Researcher: The target is a GIY-YIG nuclease family protein from Fusobacteriaceae. What are the two starting sequences?

Modeller: The target chain, possibly one domain of a longer protein, is: MESNLWYVYMLRCEDNSIYTGIAKNYEKRFKEHLDGVGAKYTKSRKPVKIEKIFQCFTRSEASKLEYKIKKLTKIKKEKLIFE
The starting binder, a 94-residue minibinder, is: QTATKTLTFKTAEEAMYIMIDVAFAVDEDPTDDDRDDLYAAKPKALEAGERGKTGTASYRAPSGDSVTFRIKGNRLTVTARGASAADVERLLNQ

Predicted structure:
Amino acid sequence: MESNLWYVYMLRCEDNSIYTGIAKNYEKRFKEHLDGVGAKYTKSRKPVKIEKIFQCFTRSEASKLEYKIKKLTKIKKEKLIFE
Amino acid sequence: QTATKTLTFKTAEEAMYIMIDVAFAVDEDPTDDDRDDLYAAKPKALEAGERGKTGTASYRAPSGDSVTFRIKGNRLTVTARGASAADVERLLNQ
Repeated sequence: MESNLWYVYMLRCEDNSIYTGIAKNYEKRFKEHLDGVGAKYTKSRKPVKIEKIFQCFTRSEASKLEYKIKKLTKIKKEKLIFE
Repeated sequence: QTATKTLTFKTAEEAMYIMIDVAFAVDEDPTDDDRDDLYAAKPKALEAGERGKTGTASYRAPSGDSVTFRIKGNRLTVTARGASAADVERLLNQ
């Protein structure tokens, strides 16, 4: 059976903001963000490190978690990173 | 190819999750920016529907396939167009 795991990741950006995304390979995706080919947000706010990852079994699960995290306040996002 | 289905939902979160699943059945690999745009459009449609108007939101994939969401009250109408319409219909009939 083919592996189909997905990850939600949270990046710390150089302006201290947090960017959330999804990927099957979060380390590769982090490099893409570093190289300025990831997203508009991280092109103007360079990422510094991966603060947190969540493993999901499906794309649907990852997309829903991504949506929920993006809705959070900065304080709640920081709490997820600390936990 | 076109498929249309009307569903009821209990909460705004439930409706959002249905719309997210449908959009990703239409486009399996949206960019980060496409996902961000999608996440911003759907809450506005839900807000309009709650006020007794018809809320709408839509998404178009690079393939040309598309989906339109219409929301009124606790009812969500999904119209999918293109090759993915059958997949959307299958998803919604679960």
Structures and binding outcomes here are all computed estimates; none has been measured.

Researcher: Take the mutant with serine in place of Asp33 and proline in place of Asp36, both in the binder's helix 2. How does it fare?

Modeller: It is expected to be a much weaker binder than the starting design, which stays the running best. There, the side chain of Asp33 hydrogen-bonds to the backbone of the target's Lys40 and packs against Ala39 and Lys40, while Asp36 forms a salt bridge with the target's Lys70. The mutant's interface can't be modelled with confidence, so its new contacts are unknown. A likely reason is lost negative charge beside two lysines, though the pair can't be separated.

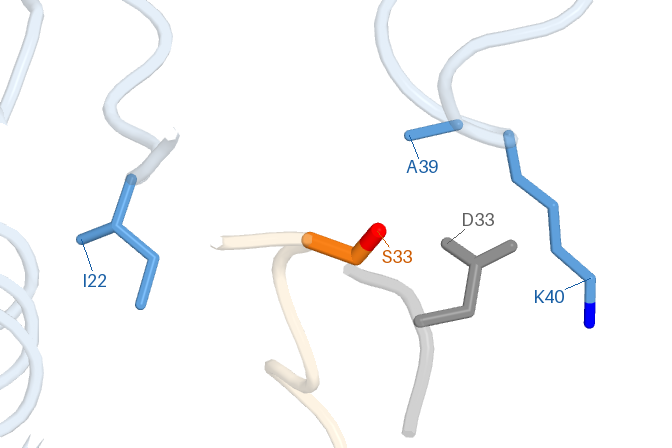
Serine in place of Asp33, laid onto the earlier design's pose, near the target's Ile22, Ala39 and Lys40 (old side chain gray, new one orange, target residues blue). The close-ups each come from a single predicted structure, whose polar contacts are dashed; a bond that most other predictions lack is treated as absent in the text.

Researcher: What about glutamine in place of Glu28, in the loop before helix 2, together with valine in place of Asp33?

Modeller: Predicted affinity falls, clearly but less drastically, and the mutant is dropped. In the running best, Glu28 reaches the target's Arg59 through its backbone, a contact that doesn't directly depend on the side chain. Asp33 holds Lys40 as before. Valine can neither hydrogen-bond through its side chain nor carry charge, which may explain part of the loss. No reliable pose shows what replaces those contacts.

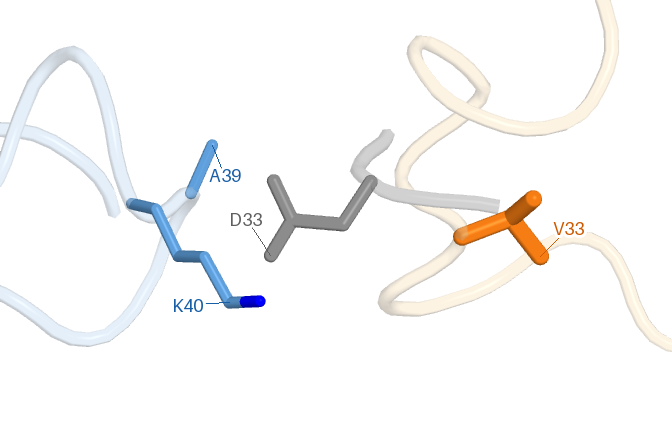
Valine in place of Asp33, laid onto the earlier design's pose, with the target's Ala39 and Lys40.

Researcher: Now helix 1: leucine in place of Met16 and alanine in place of Val22.

Modeller: Predicted binding is about level with the running best, so neither substitution is carried forward. Met16 packs against the target's Tyr67, and Leu16 does the same. Residue 22 has no steady contact with the target before or after. Exchanging one greasy side chain for another of similar size probably preserves the packing on the tyrosine ring.

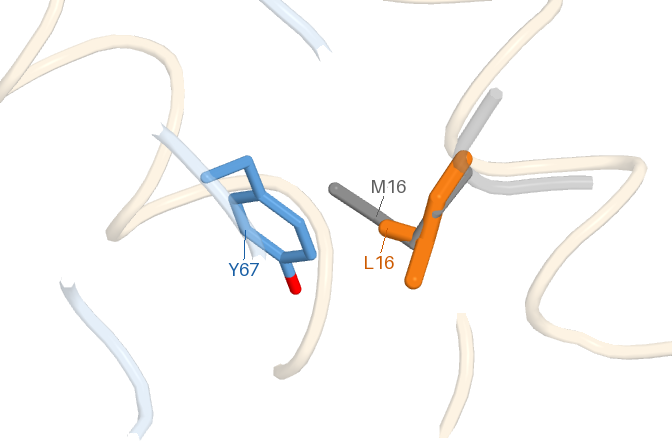
Leucine in place of Met16, beside the target's Tyr67.

Researcher: Suppose glutamine goes in place of Asp33 and lysine in place of Arg35. The second keeps its positive charge.

Modeller: The mutant comes out far behind in the prediction, and the running best stands. Arg35, in helix 2, packs on the target's Ile22 and Glu66 and forms a salt bridge with Glu66. Lysine could in principle still pair with that glutamate, but glutamine gives up the negative charge facing Lys40. That second change may matter, yet the pair doesn't reveal which substitution costs more, and the new interface is not confidently placed.

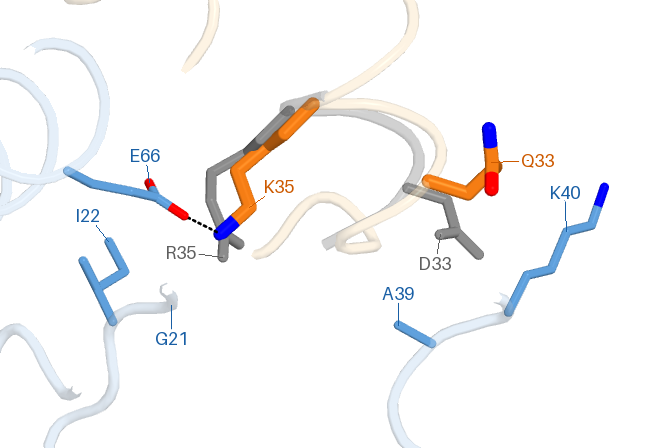
Lysine in place of Arg35 and glutamine in place of Asp33, near the target's Gly21, Ile22, Ala39, Lys40 and Glu66.

Researcher: And tyrosine in place of Asp21, in helix 1, with valine in place of Asp32, in helix 2?

Modeller: A much weaker binder is expected, so both aspartates stay. Asp21 hydrogen-bonds to the target's Ser60 and forms a salt bridge with Lys64. Asp32 hydrogen-bonds to Tyr19, packs on Tyr19 and Ala39, and pairs with Arg29, despite having the like-charged Glu66 nearby. Both replacements are uncharged, so the likely cost is two lost salt bridges. The mutant's own contacts remain uncertain.

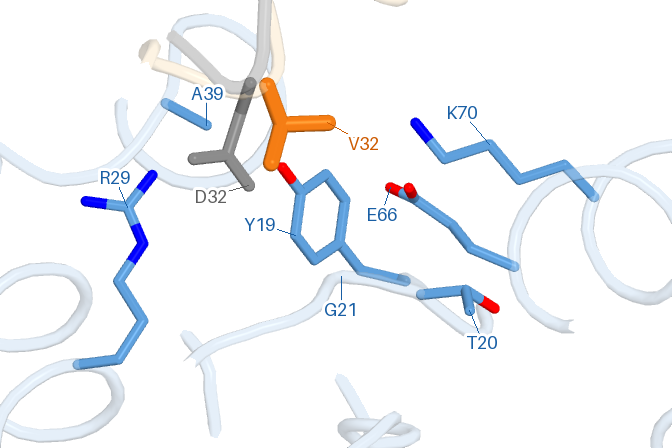
Valine in place of Asp32, with the target's Tyr19, Thr20, Gly21, Arg29, Ala39, Glu66 and Lys70.

Researcher: Phenylalanine in place of Tyr17 removes only a hydroxyl. What if it comes with alanine in place of Arg35?

Modeller: Predicted affinity drops sharply, and the mutant is set aside. Tyr17, in helix 1, packs on the target's Lys64 and Lys68, and phenylalanine would keep the aromatic ring. Alanine, by contrast, is too short and neutral to replace Arg35's packing on Ile22 or its salt bridge with Glu66. That makes residue 35 the likelier source of trouble, but this is an inference from a paired change without a dependable pose.

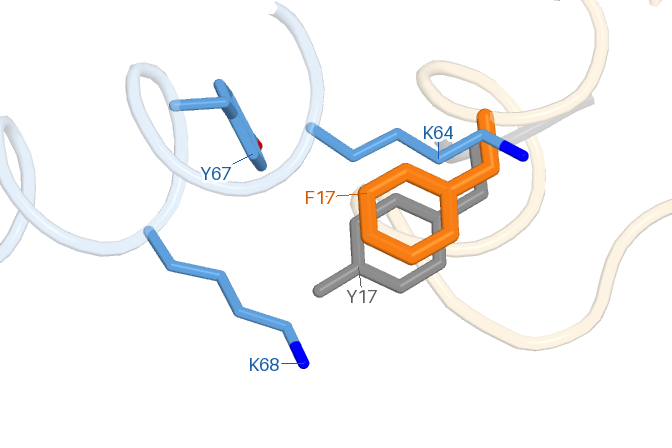
Phenylalanine in place of Tyr17, with the target's Lys64, Tyr67 and Lys68.

Researcher: Consider serine in place of Pro30, in the loop, and phenylalanine in place of Asp33.

Modeller: This one is predicted to bind far more weakly, leaving the running best unchanged. Pro30 makes only marginal contact with the target's Arg59, whereas Asp33 has both its hydrogen bond to the Lys40 backbone and its packing. Phenylalanine is bulky and uncharged, so it probably suits this polar spot poorly. How the altered interface would settle is unclear.

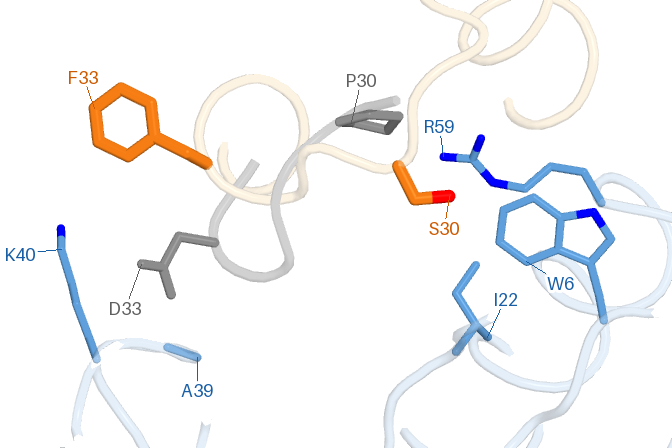
Phenylalanine in place of Asp33 and serine in place of Pro30, laid onto the earlier design's pose, with the target's Trp6, Ile22, Ala39, Lys40 and Arg59.

Researcher: How about glycine in place of Asp36 and phenylalanine in place of Tyr39, both in helix 2?

Modeller: The prediction puts this mutant far behind, and neither substitution is kept. Asp36 supplies the salt bridge to the target's Lys70. Tyr39 hydrogen-bonds to Glu66 and, through its side chain, to the backbone of Ser63, while packing on Glu66, Tyr67 and Lys70. Phenylalanine keeps a ring but has no hydroxyl for those hydrogen bonds, and glycine has no charge; either loss could contribute. No trustworthy pose is available to separate them.

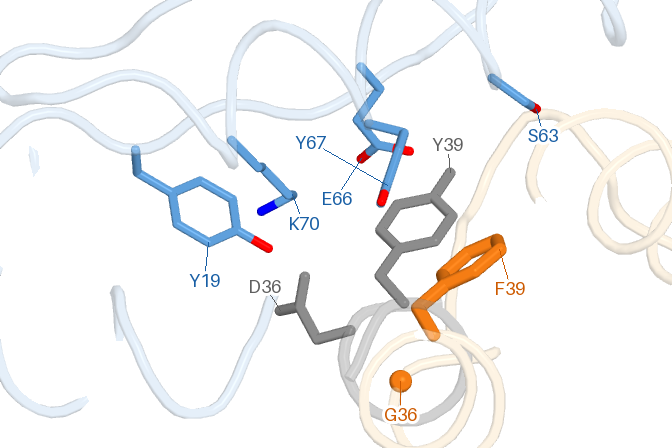
Phenylalanine in place of Tyr39 and glycine in place of Asp36, laid onto the earlier design's pose, with the target's Tyr19, Ser63, Glu66, Tyr67 and Lys70.

Researcher: Back in helix 1, what do arginine in place of Tyr17 and leucine in place of Asp21 do?

Modeller: They make for a much weaker predicted binder, and the running best is retained. Tyr17 lies against Lys64 and Lys68, and Asp21 pairs with Lys64. The double substitution adds a positive charge and removes a negative one beside target lysines, so repulsion is a reasonable suspect. The resulting contacts are not resolved with confidence.

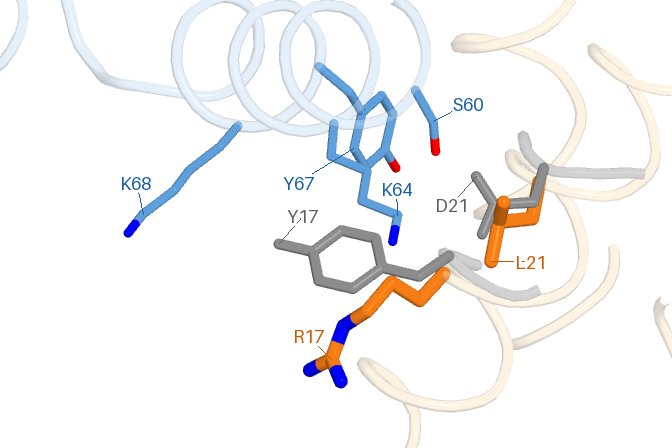
Arginine in place of Tyr17 and leucine in place of Asp21, with the target's Ser60, Lys64, Tyr67 and Lys68.

Researcher: Try glutamine in place of Asp33 with asparagine in place of Arg35.

Modeller: Predicted binding is far weaker, so Asp33 and Arg35 both remain. Each replacement is polar but neutral. Hydrogen bonding might survive in part, but the charge that complements Glu66 is gone from residue 35, as is the negative charge near Lys40. That fits the loss without dividing the blame, and the mutant's interface is too uncertain to read further.

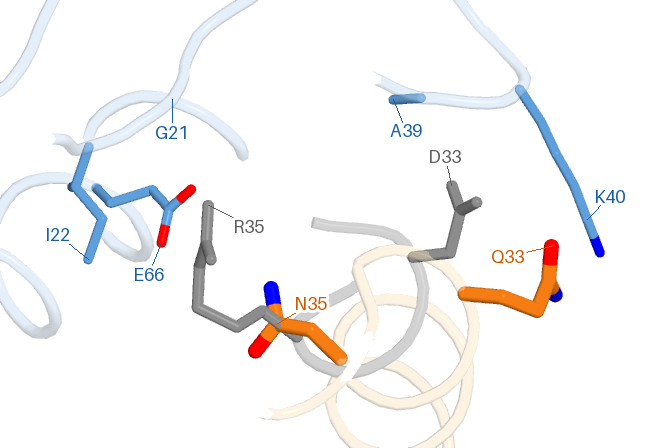
Asparagine in place of Arg35 and glutamine in place of Asp33, laid onto the earlier design's pose, with the target's Gly21, Ile22, Ala39, Lys40 and Glu66.

Researcher: Would methionine in place of Arg35, with glutamine in place of Tyr39, behave differently?

Modeller: The mutant is still expected to be a weaker binder, though by a moderate margin, and it is not adopted. Methionine could pack near Ile22 but cannot pair with Glu66. Glutamine can hydrogen-bond but lacks the aromatic ring that Tyr39 sets against the target's Tyr67. Each substitution plausibly gives up half of what its residue offers; the actual new contacts can't be stated.

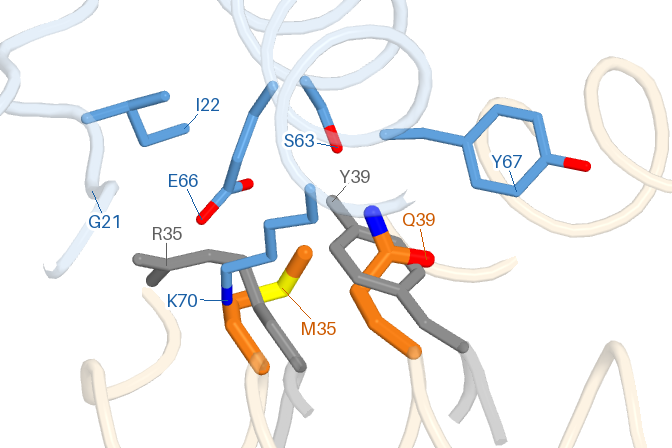
Glutamine in place of Tyr39 and methionine in place of Arg35, with the target's Gly21, Ile22, Ser63, Glu66, Tyr67 and Lys70.

Researcher: What follows from aspartate in place of Glu28 and serine in place of Lys42, in helix 2?

Modeller: Predicted affinity rises by a large margin, and this mutant becomes the running best, so Asp28 and Ser42 are carried forward. The listed contacts hardly account for it. Residue 28 keeps its backbone hydrogen bond to the target's Arg59, and residue 42 has no steady target contact either way. Aspartate does preserve the negative charge near that arginine, but the gain belongs to the pair.

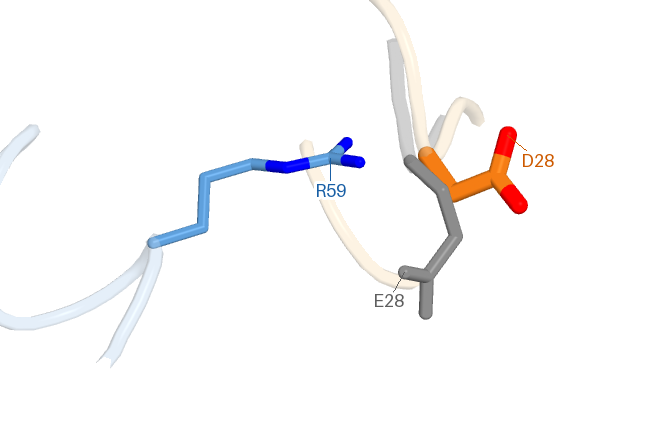
Aspartate in place of Glu28, with the target's Arg59.

Researcher: On that new background, what about asparagine in place of Asp21 and isoleucine in place of Asp32?

Modeller: It falls far behind the new running best in the prediction. Asp21 still serves Ser60 and Lys64 there, and Asp32 still hydrogen-bonds to Tyr19, pairs with Arg29 and packs on Ala39. Asparagine is close to aspartate in size but neutral, and isoleucine is neutral and greasy. Loss of charge opposite Lys64 and Arg29 is the simplest explanation, although no firm pose confirms it.

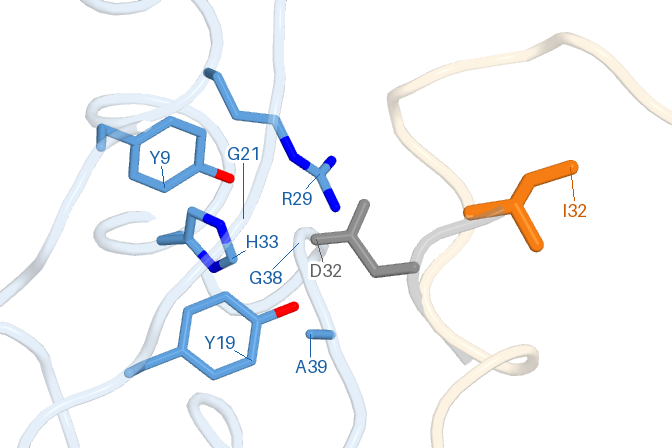
Isoleucine in place of Asp32, with the target's Tyr9, Tyr19, Gly21, Arg29, His33, Gly38 and Ala39.

Researcher: Leucine in place of Met16 returns, now with glutamine in place of Arg35. What is the outcome?

Modeller: A far weaker binder is predicted, and the running best holds. Leucine was roughly neutral alongside alanine at residue 22, so suspicion falls on residue 35, where glutamine cannot form the salt bridge with Glu66. That remains an inference, since the background has changed and the new interface isn't confidently modelled.

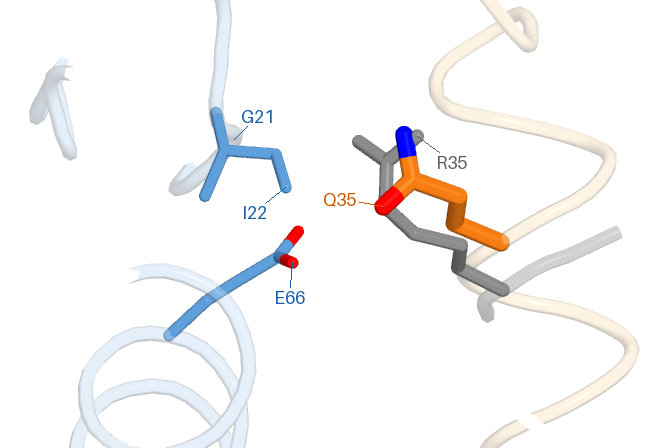
Glutamine in place of Arg35, with the target's Gly21, Ile22 and Glu66.

Researcher: And asparagine in place of Asp21 with proline in place of Arg35?

Modeller: Predicted binding is much weaker, and both substitutions are discarded. Asparagine removes the charge that meets Lys64; proline removes the one that meets Glu66 and tends to disrupt a helix. Any of these could hurt, and without a reliable pose they can't be ranked.

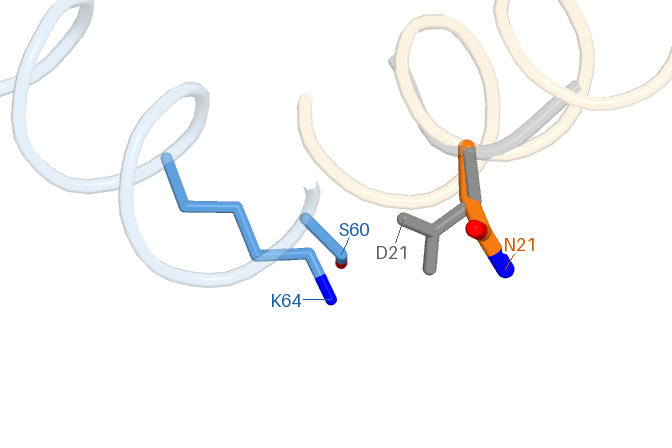
Asparagine in place of Asp21, laid onto the earlier design's pose, with the target's Ser60 and Lys64.

Researcher: Now alanine in place of Val22, in helix 1, together with alanine in place of Gly49, in helix 2.

Modeller: This mutant comes out ahead in the prediction, by a clear margin, and becomes the running best with Ala22 and Ala49 added. Neither position has steady target contact before or after. A backbone hydrogen bond from the binder's Asp27 to the target's Arg59 appears elsewhere. Alanine generally favours helix more than glycine does, so a steadier helix 2 may help, but the contacts don't prove it.

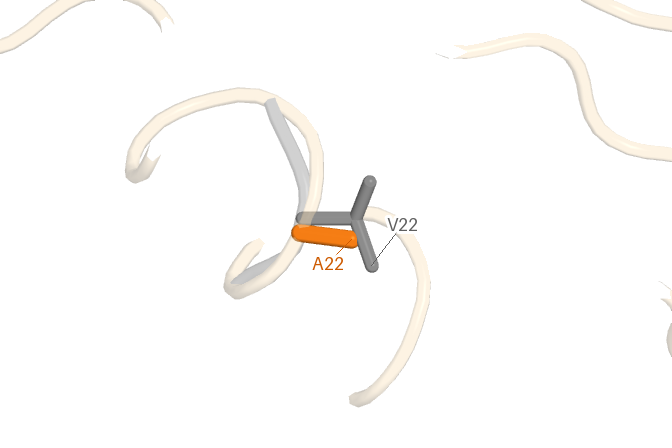
Alanine in place of Val22, where no target residue is close enough to be drawn.

Researcher: Which design is best overall, then?

Modeller: The latest mutant, predicted to bind far more strongly than the starting design. It carries Ala22, Asp28, Ser42 and Ala49: QTATKTLTFKTAEEAMYIMIDAAFAVDDDPTDDDRDDLYAASPKALEAAERGKTGTASYRAPSGDSVTFRIKGNRLTVTARGASAADVERLLNQ

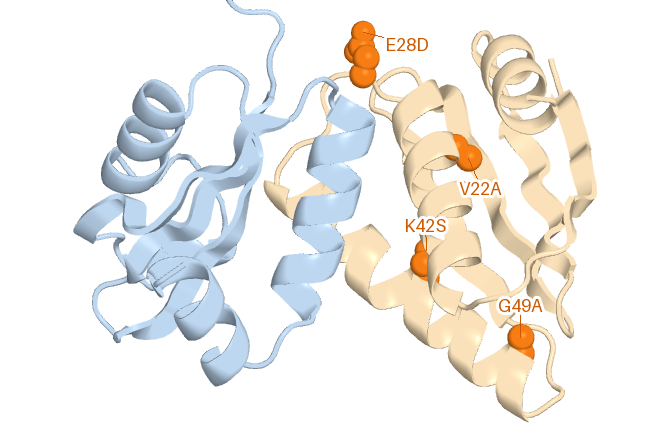
The whole final complex, with the target pale blue, the binder pale orange and the side chains that differ from the start shown as orange spheres.

Researcher: What does this target want from a binder?

Modeller: The predictions favor matching its charges. Aspartates at 21, 32, 33 and 36 face Lys64, Arg29, Lys40 and Lys70, respectively, and every mutant that replaced any of them is predicted to be weaker. Arg35 answers Glu66 and packs on Ile22; none of its six replacements held up, not even lysine, though each had a partner substitution. Position 39 seems to want both tyrosine's ring and its hydroxyl, again judging from paired changes. Tyr17 is best kept, but its own importance is unproven.

Near Tyr67, a greasy side chain suits position 16, where methionine and leucine look interchangeable in one comparison. Around Arg59, the loop contributes backbone hydrogen bonds, and aspartate at 28 belongs to a favorable pair. What to avoid is neutral or greasy side chains in place of the charged contacts, and added positive charge beside Lys64 and Lys68. Changes away from the contacts, such as those at 22, 42 and 49, can accompany predicted gains, but their separate effects remain unknown.